# Shaping a minibinder against a Streptomyces CdiI immunity protein domain

A tyrosine lies at the heart of this site, touched by both helices of a 63-residue minibinder. It belongs to the target, a CdiI immunity protein domain-containing protein from an unclassified Streptomyces. All structures and binding effects described here, however plausible, were computed rather than measured.

Target sequence: MNPHVRNFFRVYLDLERGYENTGYLRPTLLSCKDSYVDLIRTGFEQIMSDTDFGPAEYEGLTDIEFPDKETLDAYLQDMYDYLFGDAPEQPMPPGQPESPDHLLHRRTPA

Starting binder: PFFLSENDQAAVIFVKNSIKRLREKIEAFLDNGFSEDLKEDVLDFGEKLIELIIDLLENLKDQ

Folding the sequences together gives this model.
Amino acid sequence: MNPHVRNFFRVYLDLERGYENTGYLRPTLLSCKDSYVDLIRTGFEQIMSDTDFGPAEYEGLTDIEFPDKETLDAYLQDMYDYLFGDAPEQPMPPGQPESPDHLLHRRTPA
Amino acid sequence: PFFLSENDQAAVIFVKNSIKRLREKIEAFLDNGFSEDLKEDVLDFGEKLIELIIDLLENLKDQ
Repeated sequence: MNPHVRNFFRVYLDLERGYENTGYLRPTLLSCKDSYVDLIRTGFEQIMSDTDFGPAEYEGLTDIEFPDKETLDAYLQDMYDYLFGDAPEQPMPPGQPESPDHLLHRRTPA
Repeated sequence: PFFLSENDQAAVIFVKNSIKRLREKIEAFLDNGFSEDLKEDVLDFGEKLIELIIDLLENLKDQ
């Protein structure tokens, strides 16, 4: 995994940002250089074809727990279609909705 | 009267929303007896926010 897409998951799609449905994620990415956007796109494509990249690896980057690889792969495909294709809405990960705004320290996915 | 593209405006809003969340987390820490778990949440979020801002600034189109 290239370091740029690794960092993108860690800081743009992590537990704090990944559940936000504000519509600003795609245009924020598109404010970046075309070469950077291409690195993120290529990194998504590599991860989506990696049979060894599963929920444990994704949780290590984002702190978001997925129940199985099939659910994760569907989410990654939907995110790819949102960021780089024509899908109009950002997909949401399963599990904890935006409850962290008012809750204590429990940031661990259910 | 303004020279920011729509994408640049969205990036500014994205960062401003994250800064607002950091303020809210600090307030929660202060309001809940300086909880060690909330302190860690503030520190983790703050660290990721700095990384986000650096990554965005390094990769903006007008470089």

In the starting model, the binder's first helix set Phe14 among that tyrosine, Tyr12, and target Arg17, Tyr24, Leu25 and Thr28. Its second helix ran past the target's charged Arg10 and Asp14 toward Cys32 and Tyr36. Every substitution was made in the binder, and each variant was compared with the working design, the best one up to that point.

## A11S/L56F

Binder Ala11 rested on target Thr28, while Leu56 grazed target Tyr12, Thr28, Ser31 and Cys32. Per the model, A11S/L56F probably lowered affinity. Ser11 still met Thr28, and Phe56 pressed on Thr28 and Cys32, but binder Ala10 lost its backbone hydrogen bond to Thr28. The larger ring may have displaced the neighbouring helix, although the serine could also have contributed.

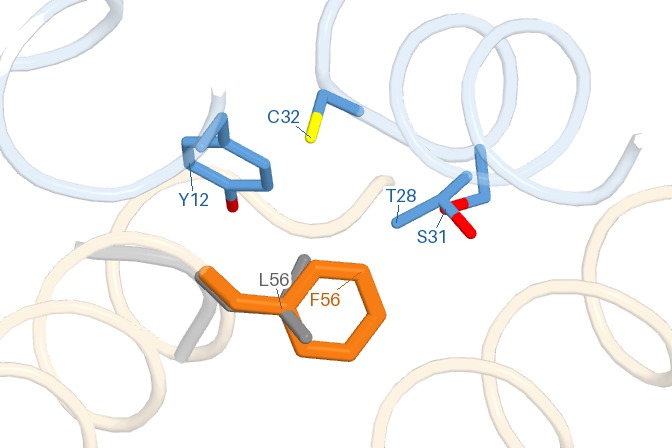
L56F beside target Tyr12, Thr28, Ser31 and Cys32, with the old side chain gray, the new one orange and target residues blue. Each close-up shows one of several predicted models, with close polar atoms joined by dashes; only those that persist from model to model count as bonds in the text.

## D37A/K61E

Binder Asp37 had no lasting target contact, while Lys61 lay against target Ser31 and Cys32 and formed a salt bridge with Asp34. Predicted affinity after D37A/K61E stood below that of the working design. Ala37 only brushed target Leu103. Glu61 kept a backbone hydrogen bond to Ser31 but brought a negative charge near Asp34, a possible cost that could not be separated from D37A.

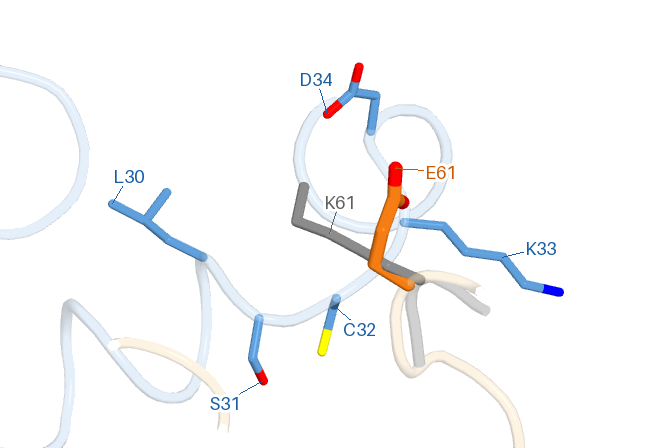
K61E beside target Ser31, Cys32 and Asp34.

## A11V/E58L

Binder Ala11 sat on target Thr28, and Glu58 skimmed target Lys33. The A11V/E58L variant looked like a worse binder in the model. Val11 stayed on Thr28 and the Leu58 backbone bonded to Lys33, but binder Asn7 slipped off target Pro27 and Leu30. Like the earlier serine, valine may have needed more room than alanine, though neither was tried alone.

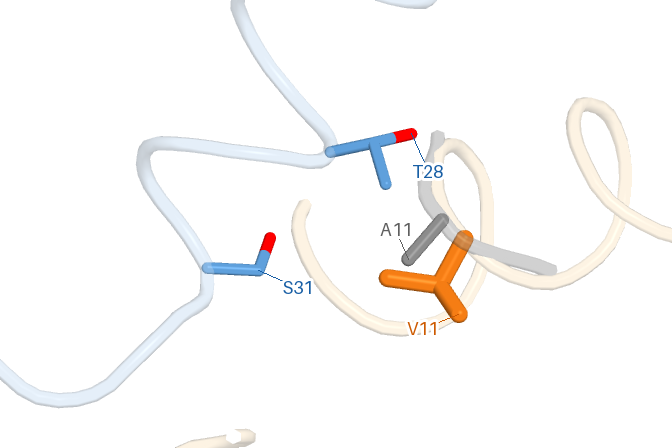
A11V beside target Thr28 and Ser31.

## D8H/L56E

Binder Asp8 lightly touched target Ser31, and Leu56 lay just within reach of target Tyr12, Thr28, Ser31 and Cys32. It would seem that D8H/L56E left predicted affinity far lower. No reliable bound arrangement emerged. Burying a carboxylate without a positive partner is costly, which made Glu56 the likelier cause.

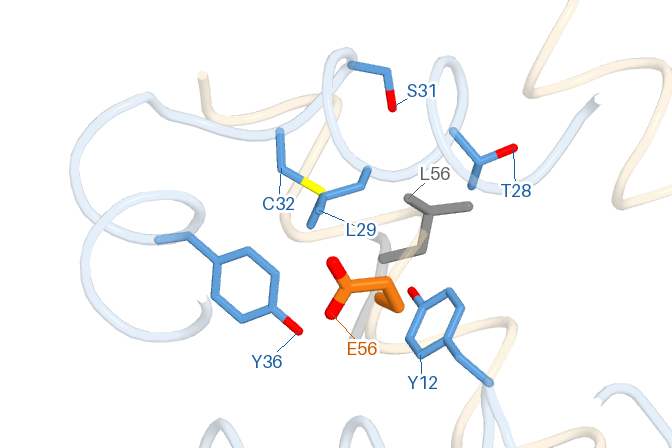
L56E laid onto the working design's pose, near target Tyr12, Thr28 and Cys32.

## F14L/R21Q/D55R

Binder Phe14 filled the pocket around target Tyr12 and Tyr24, Arg21 paired with target Glu16 and Glu20, and Asp55 hydrogen-bonded to target Tyr36. Per the model, F14L/R21Q/D55R probably cut affinity sharply. The binder could not be placed with confidence. An aromatic ring, a positive charge and a hydrogen-bond acceptor had gone together, and any of these losses might have mattered.

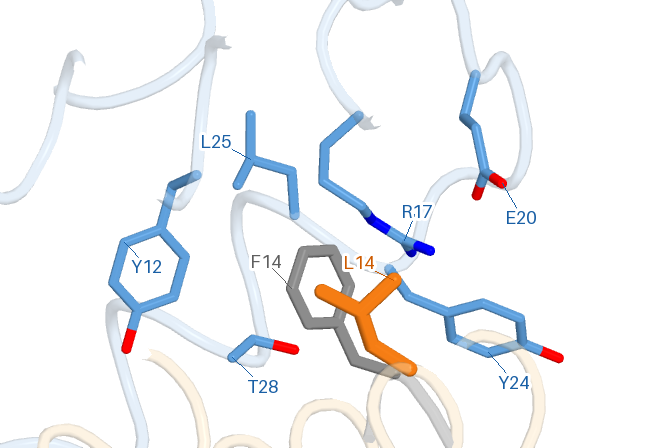
F14L laid onto the working design's pose, among target Tyr12, Arg17, Tyr24 and Leu25.

## R21K/K48F/E51W

Salt bridges joined binder Arg21 to target Glu16 and Glu20, Lys48 to target Asp14, and Glu51 to target Arg10. Expected affinity after R21K/K48F/E51W stood far below that of the working design. The model settled on no trustworthy complex. Lysine conserved the charge at 21, so the more plausible trouble was bulky, uncharged rings facing Asp14 and Arg10.

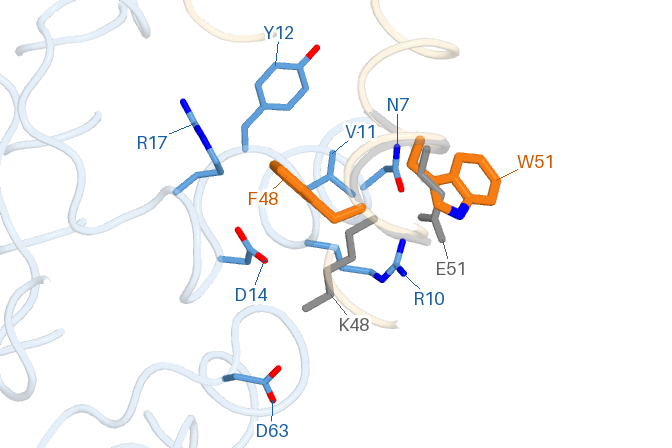
K48F and E51W laid onto the working design's pose, near target Arg10, Val11 and Asp14.

## D8Q/K61E

Binder Asp8 grazed target Ser31, and Lys61 bridged to target Asp34. The D8Q/K61E variant was predicted to bind about as well as the working design, which was retained. Gln8 remained peripheral, and Glu61 kept the backbone bond to Ser31, this time without crowding Asp34. The salt bridge therefore appeared dispensable, unless D8Q offset its loss.

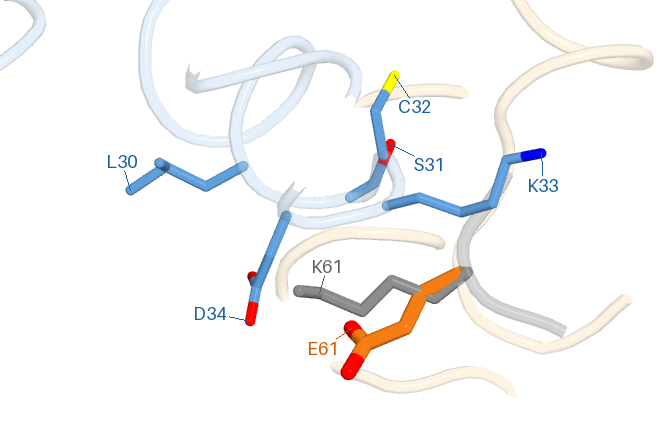
K61E beside target Ser31, Lys33 and Asp34.

## F14Y/D37N/N59G

Binder Phe14 occupied its pocket and Asp37 had no steady partner. Asn59 leaned on target Cys32 and Tyr36 and bonded backbone to backbone with Lys33. It would seem that F14Y/D37N/N59G left computed affinity much lower. The binding geometry became uncertain. Tyrosine may have buried an unpaired hydroxyl, or glycine may have loosened the end of the second helix.

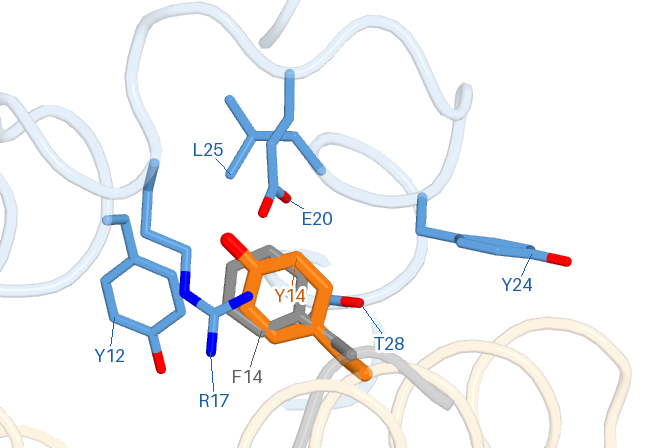
F14Y among target Tyr12, Tyr24, Leu25 and Thr28.

## N7M/A10D

Binder Asn7 touched target Pro27, Leu30 and Ser31, while Ala10 nestled against target Tyr24 and Pro27 with its backbone bonded to Thr28. Per the model, N7M/A10D probably weakened binding. Met7 engaged only Ser31. Asp10 kept its neighbours but lost the hydrogen bond, and binder Ala11 left Thr28. A charge perhaps suited this close, largely nonpolar spot poorly.

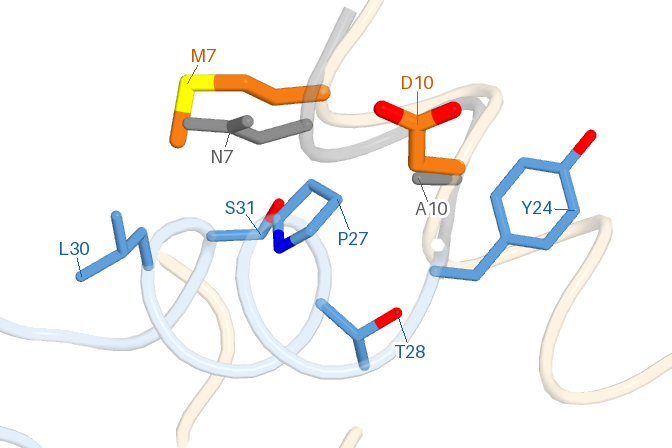
A10D and N7M beside target Tyr24, Pro27, Thr28 and Ser31.

## L38Y/F45Q

Binder Leu38 touched Leu104 near the target's C-terminus, and Phe45 lay against target Glu16. Predicted affinity after L38Y/F45Q stood above that of the working design, and both substitutions were carried forward. Tyr38 reached target Pro100 as well as Leu104 and hydrogen-bonded to Asp101. Gln45 stayed against Glu16 and added a hydrogen bond to target Arg17. Both offered polar groups to charged surroundings, so either could have supplied the gain.

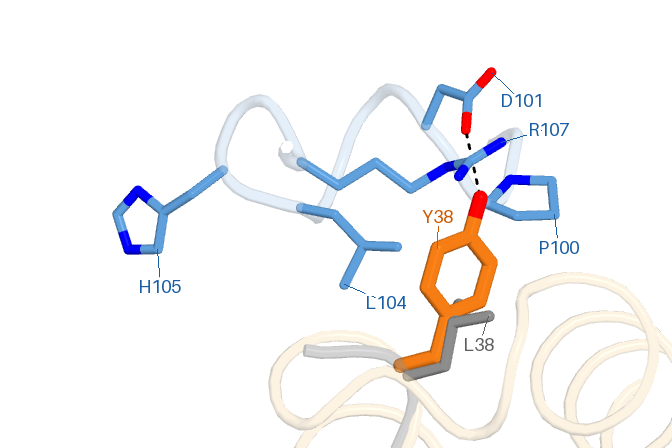
L38Y beside target Pro100, Asp101 and Leu104.

## I13F/Q45F/L56H

Binder Ile13 rested on target Tyr24, Gln45 bonded to target Arg17, and Leu56 now touched target Tyr12. The I13F/Q45F/L56H variant looked like a far worse binder in the model. Phe13 stayed on Tyr24, Phe45 gave up the hydrogen bond, and His56 bonded to Tyr12 and target Ser31. Meanwhile binder Phe14 lost target Tyr24 and Leu25. The new rings may have unseated it, at a cost that fresh hydrogen bonds did not repay.

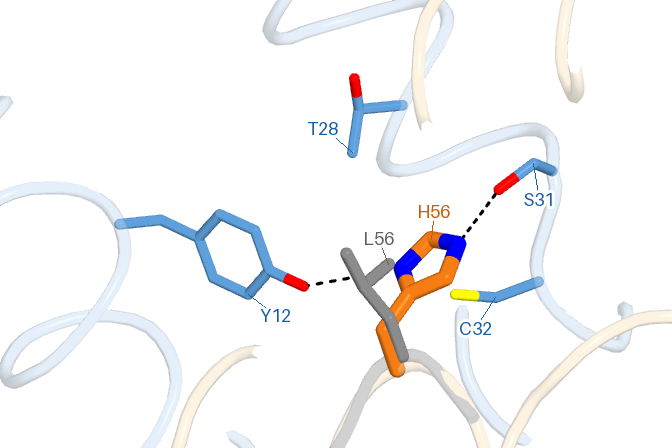
L56H beside target Tyr12, Thr28 and Ser31.

## Q45I/N59L/L60R

Binder Gln45 met target Glu16 and Arg17, Asn59 lay on target Cys32 and Tyr36, and Leu60 covered target Ser31. It would seem that Q45I/N59L/L60R left modelled affinity lower. Leu59 preserved the asparagine's contacts, but Ile45 could not bond to Arg17, and Arg60 only skirted Ser31 and its neighbours. The changes at 45 and 60 were thus the likelier costs.

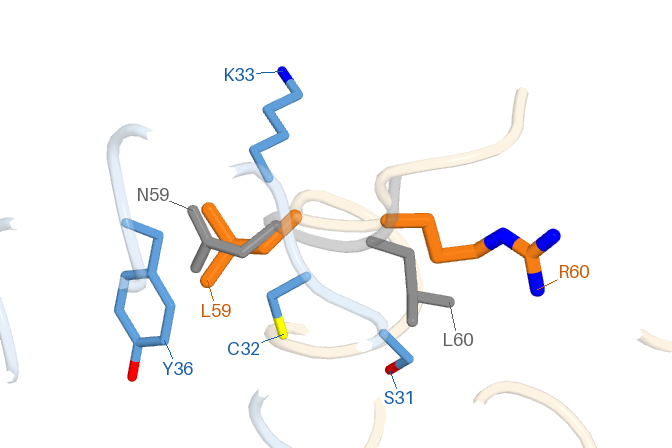
N59L and L60R beside target Ser31, Cys32, Lys33 and Tyr36.

## K48E/D55I

In the working design, binder Lys48 paired with target Asp63, and Asp55 accepted hydrogen bonds from target Tyr12 and Tyr36. Per the model, K48E/D55I probably reduced affinity greatly. The binder adopted a different pose, with Glu48 near the like-charged target Glu20 and Ile55 on target Val11. Reversing a charge beside an acidic patch while abandoning the tyrosine hydroxyls plausibly undid the original arrangement.

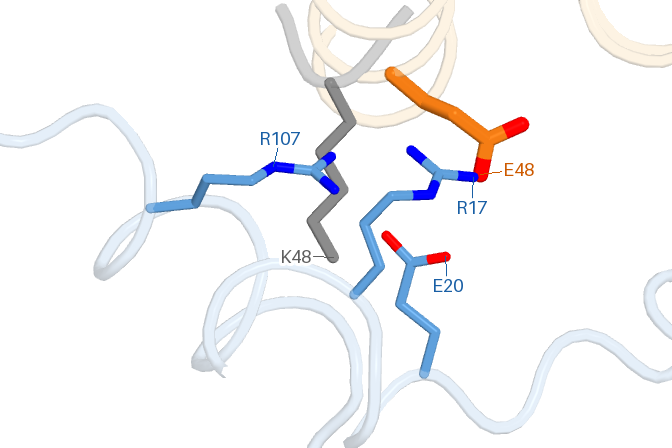
K48E near target Arg17, Glu20 and Arg107, with the old binder laid onto the new pose.

## E51D/L52K

Binder Glu51 formed a salt bridge with target Arg10, and Leu52 sat against target Val11 and Tyr12. Computed affinity after E51D/L52K stood far below that of the working design. No dependable pose was found. Aspartate conserved the charge, whereas lysine put a charge on a hydrophobic patch, making L52K the stronger suspect.

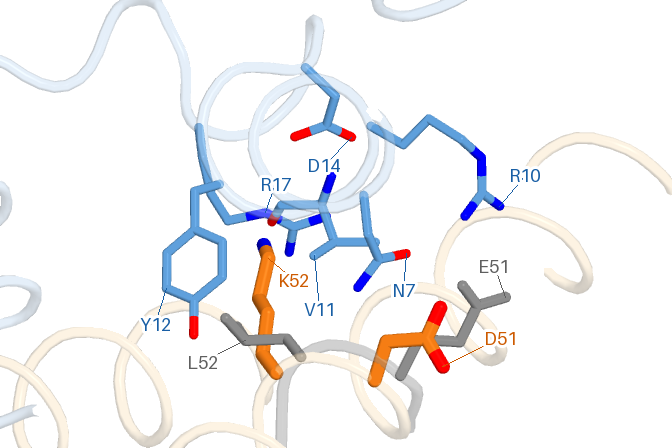
L52K and E51D laid onto the working design's pose, near target Arg10, Val11 and Tyr12.

## D8Q/D44K/E58K

Binder Asp8 skimmed target Ser31, Asp44 sat close to the like-charged target Asp63, and the Glu58 backbone bonded to target Lys33. The D8Q/D44K/E58K variant looked like a better binder in the model and became the working design. Lys44 formed a salt bridge with Asp63, and binder Lys48 gained a hydrogen bond to the backbone of target Arg10. Gln8 and Lys58 made only glancing contact. Turning repulsion into attraction at 44 was the most natural explanation, though it was never tested alone.

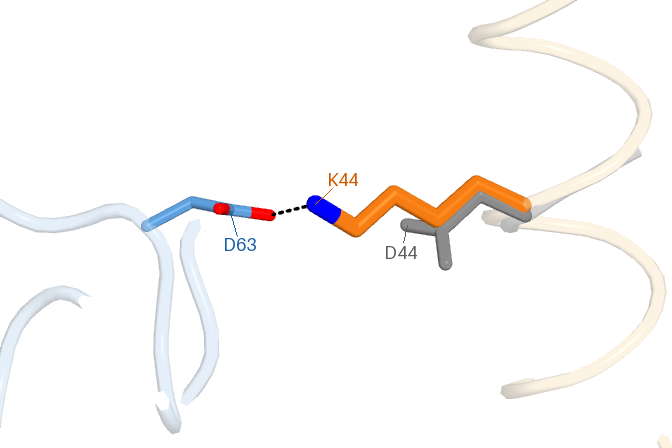
D44K beside target Asp63.

## F14W/K48Q

Binder Phe14 held its pocket, while Lys48 touched target Val11, bonded to the Arg10 backbone and bridged to Asp14 and Asp63. It would seem that F14W/K48Q left predicted affinity lower. Trp14 kept the same neighbours, but binder Ala10 lost its bond to target Thr28. Gln48 retained only the backbone bond. Lost charge pairing would fit the other variants at 48, although the larger ring may also have strained the fit.

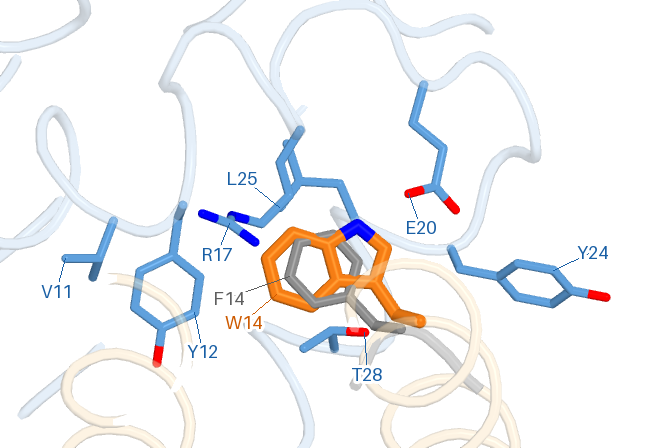
F14W among target Tyr12, Arg17, Tyr24, Leu25 and Thr28.

## R21K/E51D

Binder Arg21 bonded to the backbone of target Glu16 and paired with Glu20, while Glu51 paired with target Arg10. Per the model, R21K/E51D probably left affinity about unchanged, and it was not adopted. Lys21 and Asp51 reproduced those interactions, suggesting that charge mattered more than exact shape. This also pointed to their earlier companions, K48F/E51W and L52K, as the sources of those large predicted losses.

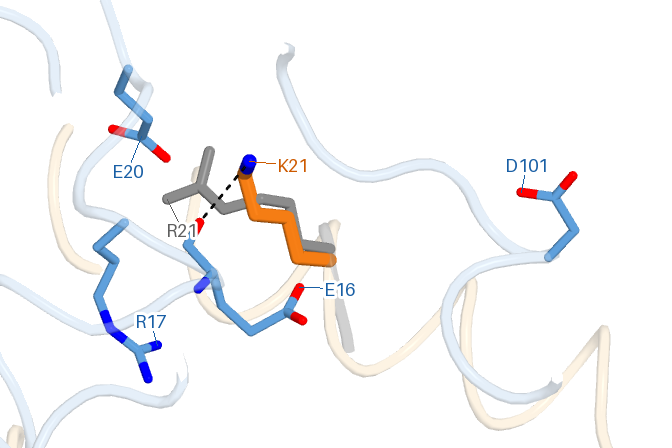
R21K beside target Glu16 and Glu20.

## F34G/L43I/E51D

Binder Phe34, in a loop, and Leu43, in the second helix, had no regular target contact, while Glu51 bridged to target Arg10. Expected affinity after F34G/L43I/E51D stood roughly level with that of the working design, which stayed in place. Gly34 and Ile43 remained clear of the target and Asp51 kept the salt bridge, which probably explained why little changed.

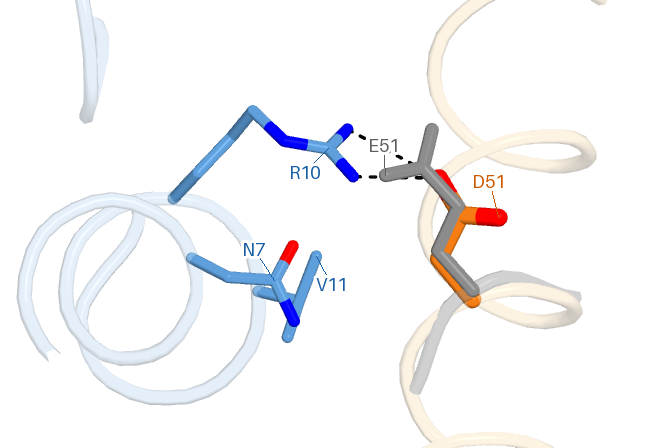
E51D beside target Asn7, Arg10 and Val11.

## The final design

The best design overall carried D8Q/L38Y/D44K/F45Q/E58K and was predicted to bind far better than the start, with a confidently modelled interface.

Final binder: PFFLSENQQAAVIFVKNSIKRLREKIEAFLDNGFSEDYKEDVLKQGEKLIELIIDLLKNLKDQ

In its model, binder Gln45 still lay against target Glu16 but lacked the bond to Arg17, and Tyr38 had no steady contact. Those early interactions were therefore an uncertain explanation for the lasting gain.

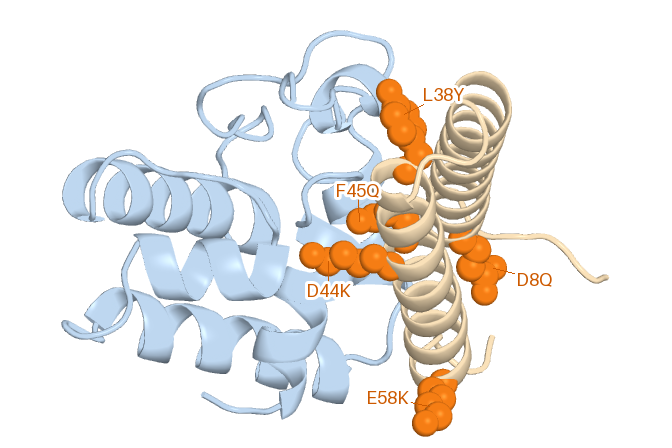
The whole final complex, with the target pale blue, the binder pale orange and side chains that differ from the start as orange spheres.

## What this target wants

The predictions favored a close-fitting nonpolar core: binder Phe14 in the pocket of target Tyr12, Arg17, Tyr24, Leu25 and Thr28, alanines at 10 and 11, Ile13 on Tyr24, Leu52 on Val11 and Tyr12, and Leu56 by Thr28. Variants that put extra bulk or charge here fared worse, although always alongside other substitutions.

Around that core, they favored complementary charges: arginine or lysine at binder position 21 for target Glu16 and Glu20, lysines at 44 and 48 for target Asp63 and Asp14, and either acidic residue at 51 for target Arg10. They also favored Asp55 for the hydroxyls of target Tyr12 and Tyr36, a polar glutamine at 45, and backbone bonds from binder positions 59 and 61 to target Lys33 and Ser31. The changes they counselled against were burying charges, crowding the core with larger rings, and stripping the charged or polar groups from binder positions 48, 51 and 55.